# Designing a nanobody against delta-aminolevulinic acid dehydratase

How do you grip a surface that is greasy, polar and charged all at once? This site on delta-aminolevulinic acid dehydratase mixes aliphatic side chains with tyrosines and lysines. A binder has to cover the nonpolar parts while compensating any polar group that it separates from water.

Our binder is a nanobody, with three recognition loops, CDR1 to CDR3. Every structure and every effect I describe is a computed prediction rather than a measurement.

The target sequence: MAQANYKEALLEAQLDEDEGADILMVKPAMPYLDIIKGLKDQSNLPIAAYHVSGEYAMLKAAAMNGWLDEKAVVLEALMSIRRAGASVILTYYAKQAAKWLQE

The starting nanobody: QVQLVQSGGGLVQAGGSLRLSCAASVRSSSVDLMGWYRQAPGKQRELVADILSSGSAFYADSGKGRFTISRDNAKNTVYLQMNRLKPEDTAVYYCHAILEDRWLIEAWGQGTQVTVSS

A model of the two together, with the target as the first chain:
Amino acid sequence: MAQANYKEALLEAQLDEDEGADILMVKPAMPYLDIIKGLKDQSNLPIAAYHVSGEYAMLKAAAMNGWLDEKAVVLEALMSIRRAGASVILTYYAKQAAKWLQE
Amino acid sequence: QVQLVQSGGGLVQAGGSLRLSCAASVRSSSVDLMGWYRQAPGKQRELVADILSSGSAFYADSGKGRFTISRDNAKNTVYLQMNRLKPEDTAVYYCHAILEDRWLIEAWGQGTQVTVSS
């Protein structure tokens, strides 16, 4: 299942590139870090990763229940996405993350 | 471009209630995240509450138990019901929204004054 989805994602991305796409998108981001890495290795196109509203909700809920440090887990998630090979990250945390990175 | 139009606010006595409203003017998409921030004199702007299009709501501690956020997805409108208001709730309240339109677009409302007197 997971391996079949991986190969399908890479094939879909190659077809998109052959059709003239300027950027490749992975959505959601955290469950598919391996896909981001695979695309980075396969393609010279920039890769955008969409840290979706469900991923936002999971971090927010854990932080507001006092289970996790919000700044720490958000920056860790974004770093993981960047390290996997995304050059653009779409996230509902964008403004807050930019503020945290300037501190 | 997304424009946020706020309504509500004003002067109320401590213990009273107010309801804030904010409508997002969009052409083609629903708004993914809507919420409210506030800024009291001499303080930094802080989150009050936000709500996803799924209905999942998140509250800052300052208004937890007294404030309720809700939304009408068909109208792209968010509401903040503020009950048992205290003088420390006095602030300018700002509507905030994020929507997906190929990329993420962020918008802020003009702000509305809420003043809670003794």

Residues are numbered sequentially along each chain, not by an antibody scheme. Each variant is made from the best design so far and compared with it.

1. We begin with L33T+Y59I, in CDR1 and CDR2, and the modelled interface deteriorates sharply. The binder's L33 rests against target Y56 and Y92, while its Y59 only grazes target M64. The variant has no reliable binding pose. Threonine may be too short to cover the tyrosines, but we cannot separate the two mutations.

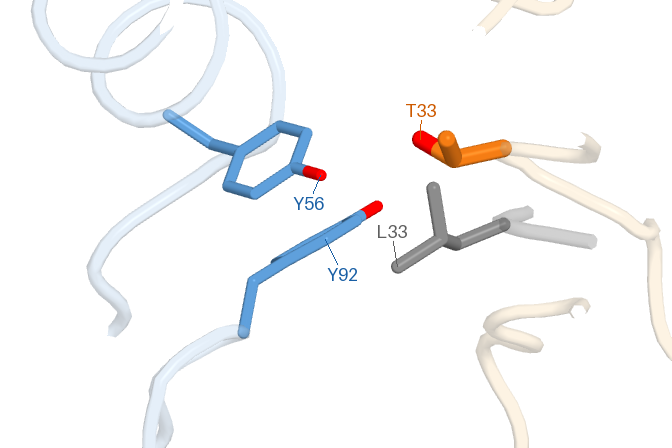
Close-up of L33T with target Y56 and Y92, showing the old side chain in gray, the new one in orange and target residues in blue. Throughout, dashed lines are the polar contacts of just the one model drawn; the description keeps to bonds found in a majority of the models.

2. L104V, in CDR3, is predicted to diminish binding greatly. The leucine nestles among target Y50, L90, T91 and Y92, and with valine the nanobody cannot be placed with confidence. Valine is also hydrophobic, but it is one carbon shorter and branches next to the backbone, so reach and shape probably matter here.

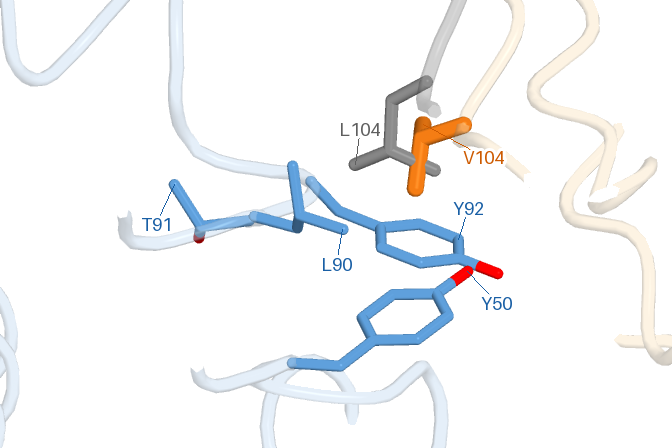
Close-up of L104V with target Y50, L90, T91 and Y92.

3. With E106I, also in CDR3, predicted binding is reduced. The glutamate lies against target K95, whereas the variant's pose is too uncertain to read. A branched, greasy side chain may be a poor neighbour for that charged lysine.

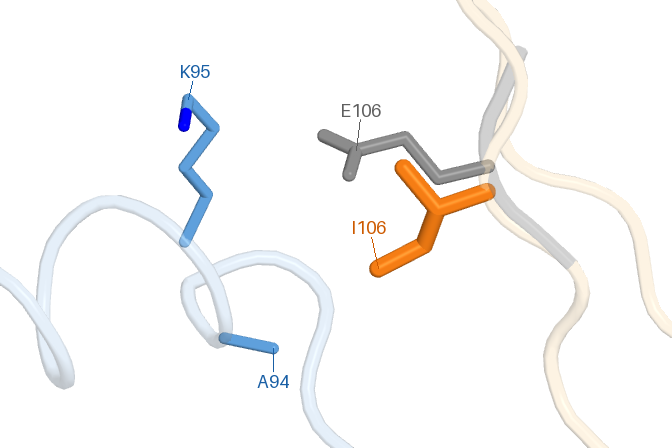
Close-up of E106I with target A94 and K95.

4. Staying in CDR3, I98E is expected to enhance affinity. Like isoleucine, the glutamate leans on target Y92, but it adds a salt bridge to target K95, a plausible source of the gain. Binder Y37 and H96 also pick up contacts with that lysine, while binder L33 leaves target Y56 and binder E100 loses its hydrogen bond to target Y50. We carry I98E forward.

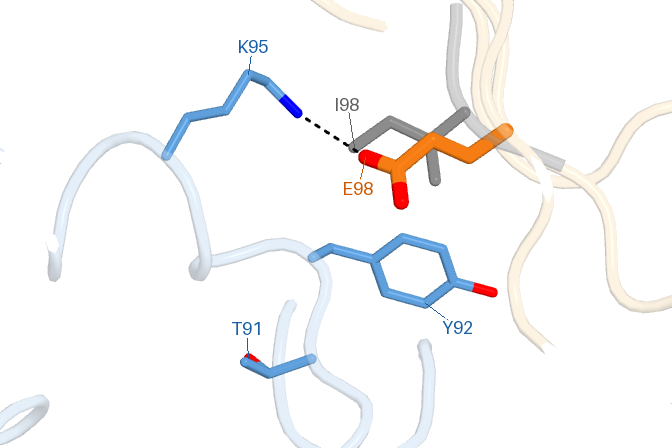
Close-up of I98E with target T91, Y92 and K95.

5. Next is L33D, in CDR1, and predicted binding is greatly reduced. The leucine covers target Y92, and with aspartate no dependable pose emerges. The likely trouble is that a short, charged side chain offers the ring little nonpolar surface and is costly to pull out of water.

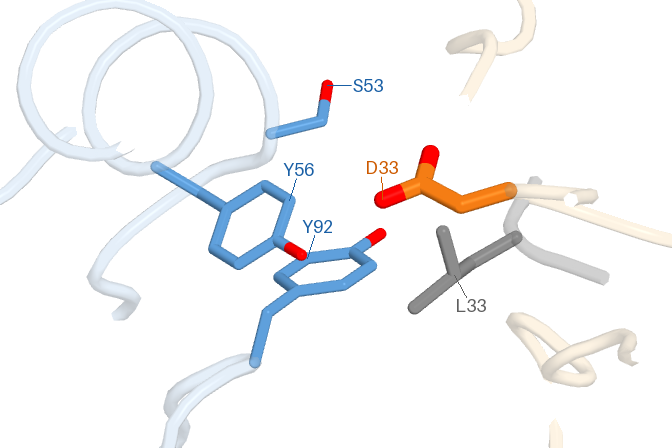
Close-up of L33D with target S53, Y56 and Y92.

6. With S30I+V31D, both in CDR1, the modelled interface deteriorates. Neither original residue touches the target consistently, nor does the new isoleucine. The aspartate forms hydrogen bonds with target Y50, S53 and Y92, but binder D32 loses its own bond to Y92. Perhaps the new bonds fail to repay that loss and the cost of burying a charge.

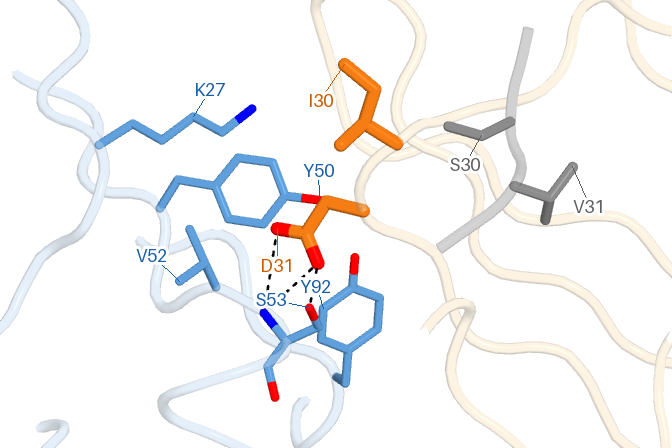
Close-up of S30I+V31D with target K27, Y50, S53 and Y92, the old binder laid onto the new pose.

7. S56R, in CDR2, is expected to reduce affinity substantially. The serine has no lasting partner on the target, yet arginine leaves the whole pose uncertain. It brings bulk and positive charge, but the contacts do not explain this result.

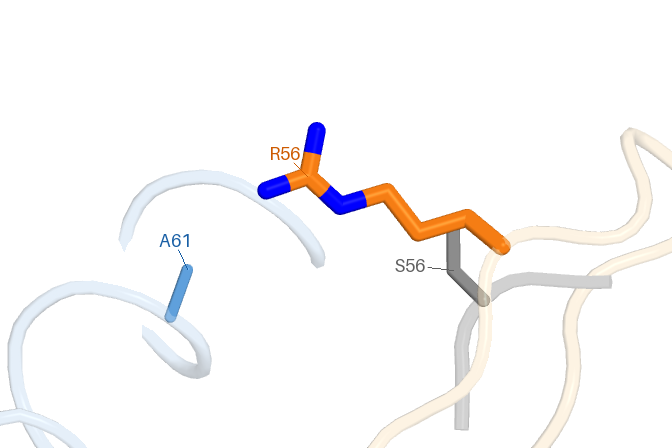
Close-up of S56R with target A61.

8. V31D+L52F changes CDR1 and CDR2 together, and is predicted to diminish binding severely. Beforehand, binder V31 makes no regular contact and binder L52 sits against target S53. Afterwards, we have no trustworthy pose. The phenyl ring may be too large for its space, though this pair alone cannot tell us.

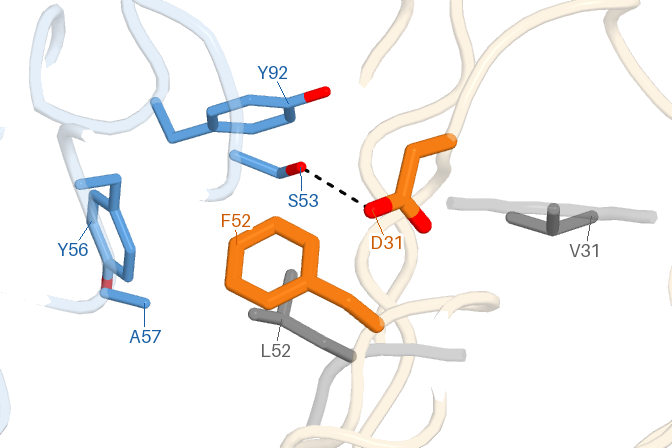
Close-up of V31D+L52F with target S53, Y56, A57 and Y92.

9. Now take D32N+E106P, in CDR1 and CDR3: the modelled interface deteriorates badly. Binder D32 hydrogen-bonds to target Y92, and binder E106 at this stage forms a salt bridge with target K95. The variant cannot be positioned reliably. It removes two negative charges and constrains the backbone with proline, and either mutation could be responsible.

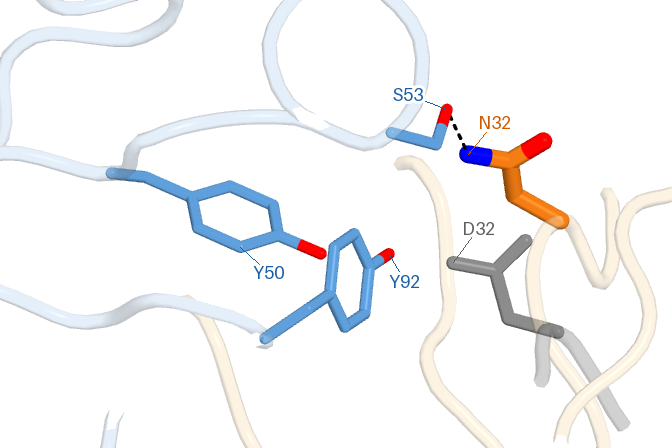
Close-up of D32N with target Y50, S53 and Y92.

10. For L33V+F58Y, in CDR1 and CDR2, predicted binding is sharply reduced. Binder L33 touches target Y92, and binder F58 lies along a target helix, against Y56, A57, K60 and M64. The new pose is doubtful. Valine may fall short of its partner, or the added hydroxyl may sit poorly against the helix.

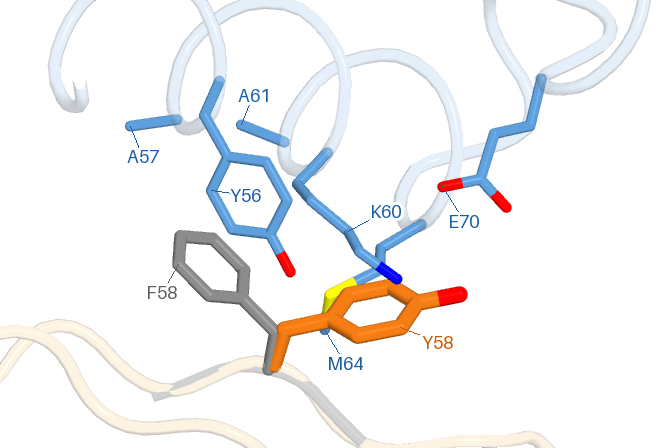
Close-up of F58Y with target Y56, A57, K60 and M64, the variant laid onto the earlier design's pose.

11. L52F on its own, in CDR2, is expected to reduce affinity greatly. Leucine's contact with target S53 gives way to an unreliable pose. So this mutation is enough to cause a loss like that in variant 8, probably because a rigid ring fits poorly so close to the helix.

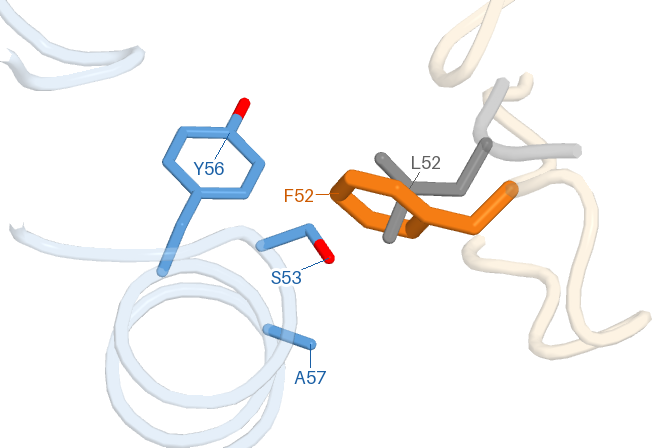
Close-up of L52F with target S53, Y56 and A57.

12. V31D on its own, in CDR1, is predicted to diminish binding. Unlike valine, the aspartate engages the target, hydrogen-bonding to Y50, S53 and Y92 and touching V52. Binder L33 regains target Y56, but binder D32 loses its hydrogen bond to target Y92, and binder Y37 leaves target K95. New contacts, it seems, need not outweigh what they displace.

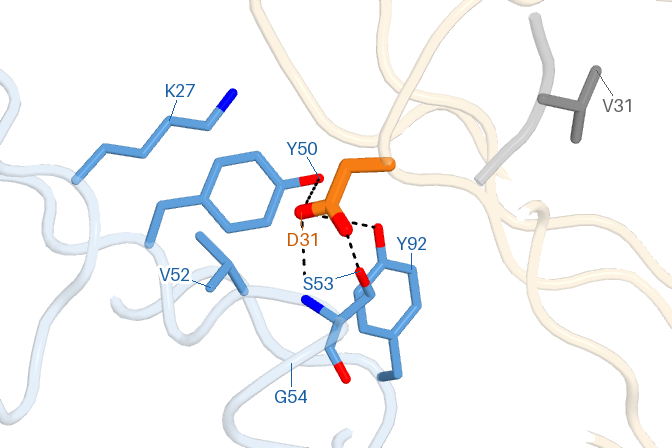
Close-up of V31D with target Y50, V52, S53 and Y92, the old binder laid onto the new pose.

13. With V31D+E106S, in CDR1 and CDR3, the modelled interface improves. Where valine had no partner, binder D31 forms a salt bridge with target K27 and hydrogen bonds with target Y50, S53 and Y92. Binder S106 merely brushes target K95, giving up the glutamate's salt bridge. The binder's D32 and D50 lose hydrogen bonds, and its Y37 loses contact with K95. Comparison with variant 12 shows that E106S makes the difference when D31 is present, perhaps by letting the binder settle differently. We keep both mutations.

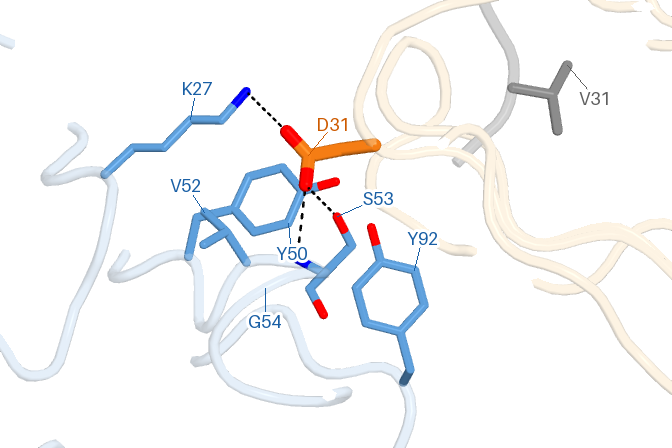
Close-up of V31D with target K27, Y50, S53 and Y92, the old binder laid onto the new pose.

14. D50S+L52F, both in CDR2, leaves predicted binding much reduced. Binder D50 now only skims target Y56, while binder L52 fits against target S53 and Y56. No convincing pose remains. Given variant 11, the phenylalanine is the likelier cause, and we learn little about the serine.

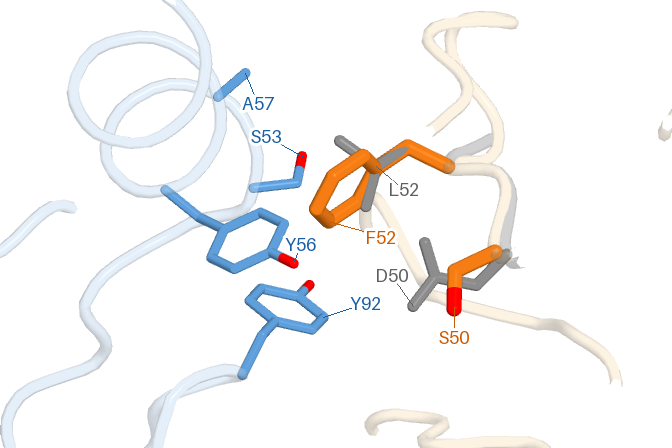
Close-up of D50S+L52F with target S53, Y56, A57 and Y92, the variant laid onto the earlier design's pose.

15. L33K+I105E, in CDR1 and CDR3, is predicted to boost binding. The leucine reaches only target Y92, whereas lysine lies against both Y56 and Y92. Remember that lysine has a long hydrocarbon stem, which can cover a ring while its charged tip stays in water. Binder position 105 makes no consistent contact before or after. Binder D31 gains contacts with target S53 and Y92, but the salt bridges from binder D31 to target K27 and from binder E98 to target K95 disappear. We cannot credit either mutation alone, and both go forward.

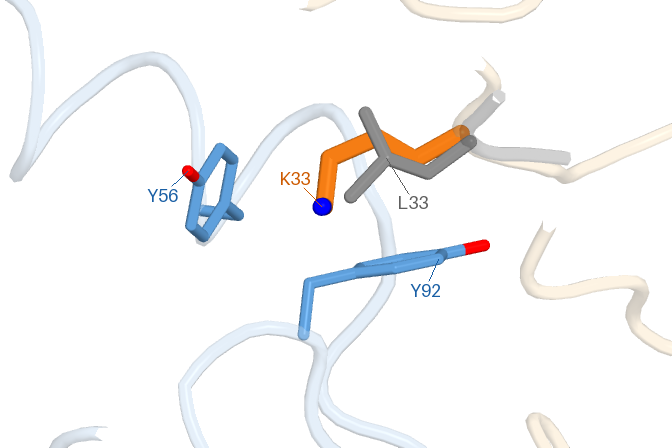
Close-up of L33K with target Y56 and Y92.

16. With W103Y+L104Q, in CDR3, the modelled interface deteriorates severely. Binder W103 covers target I23, M25, A48 and L90, and binder L104 sits among target Y50, L90, T91 and Y92. Neither replacement keeps a stable contact. A smaller ring and a polar amide presumably make a poor cover for this largely hydrophobic patch.

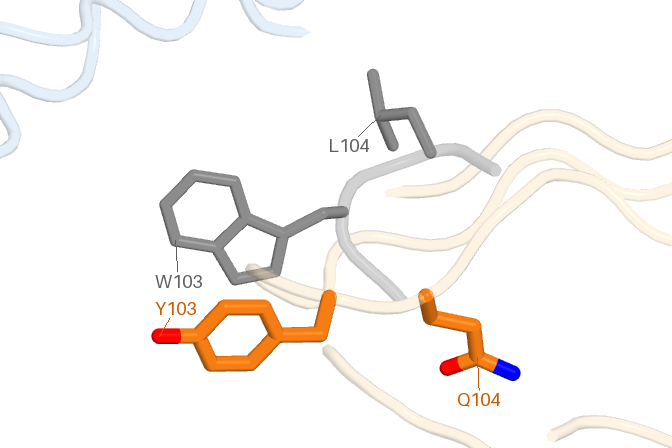
Close-up of W103Y+L104Q, the old binder laid onto the new pose.

17. Y59T+L104I, in CDR2 and CDR3, is expected to reduce affinity by a large margin. Threonine grazes target M64 just as tyrosine does, and isoleucine keeps all of leucine's neighbours. Binder D31 and D50 even gain contacts, so the contacts do not account for the loss. Branching next to the backbone at position 104 may hurt, as with valine, but Y59T could also contribute.

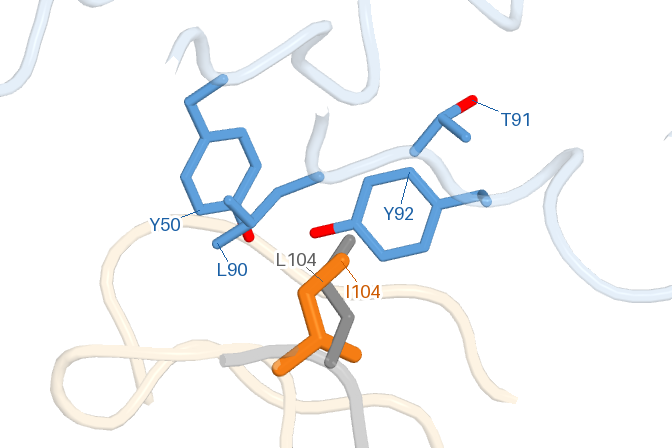
Close-up of L104I with target Y50, L90, T91 and Y92.

18. For K33R+E100G, in CDR1 and CDR3, predicted binding is greatly reduced. Arginine keeps lysine's contacts and adds a hydrogen bond to target Y56. Glycine, however, gives up the salt bridge to target K27 and scarcely reaches target Y50. Although binder R102 gains a salt bridge to target D22, binder W103 loses target I23, M25 and A48. This suggests that glycine unsettles CDR3, though neither mutation is tested alone.

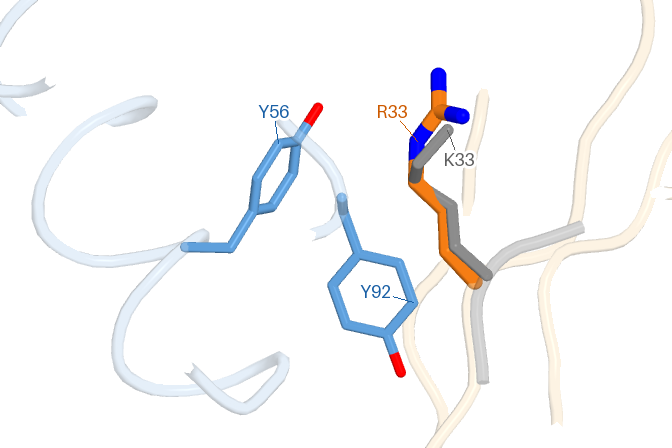
Close-up of K33R with target Y56 and Y92.

The best design overall is variant 15, carrying V31D+L33K+I98E+I105E+E106S. Its predicted binding is greatly improved over the start, and its interface is modelled with confidence.

Its sequence: QVQLVQSGGGLVQAGGSLRLSCAASVRSSSDDKMGWYRQAPGKQRELVADILSSGSAFYADSGKGRFTISRDNAKNTVYLQMNRLKPEDTAVYYCHAELEDRWLESAWGQGTQVTVSS

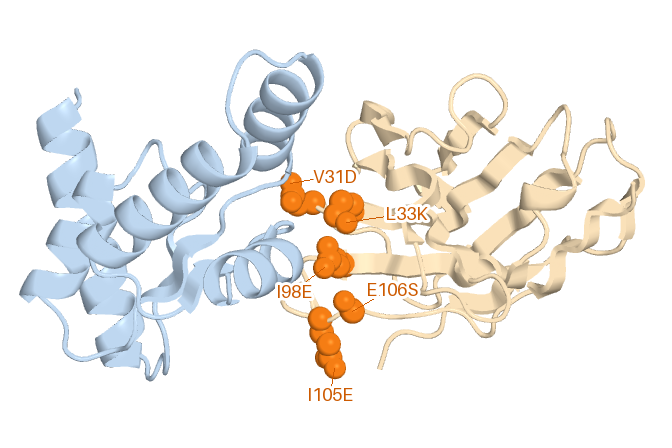
The whole final complex, with the target in pale blue, the binder in pale orange and the side chains that differ from the start as orange spheres.

So what does this target want from a binder? In CDR3, the predictions favor a hydrophobic core of W103 and L104 over the patch around target L90, where even valine is a poor substitute for leucine. Beside that core, they favor binder E100 paired with target K27, and a glutamate at binder position 98 against target Y92.

In CDR1, they favor a side chain with enough hydrocarbon at position 33, leucine or lysine, to lie on the target's tyrosines. Binder D31 supplies hydrogen bonds to target Y50, S53 and Y92, but brings a predicted gain only alongside the small, polar serine at binder position 106. In CDR2, the favored design keeps L52 and F58 against the target helix.

The predictions argue against short side chains at binder position 33, phenylalanine at 52, arginine at 56 and isoleucine at 106, and, less directly, against removing the side chain at 100. They also favor judging the interface as a whole, since an added hydrogen bond can accompany a loss and a surrendered salt bridge can accompany a gain.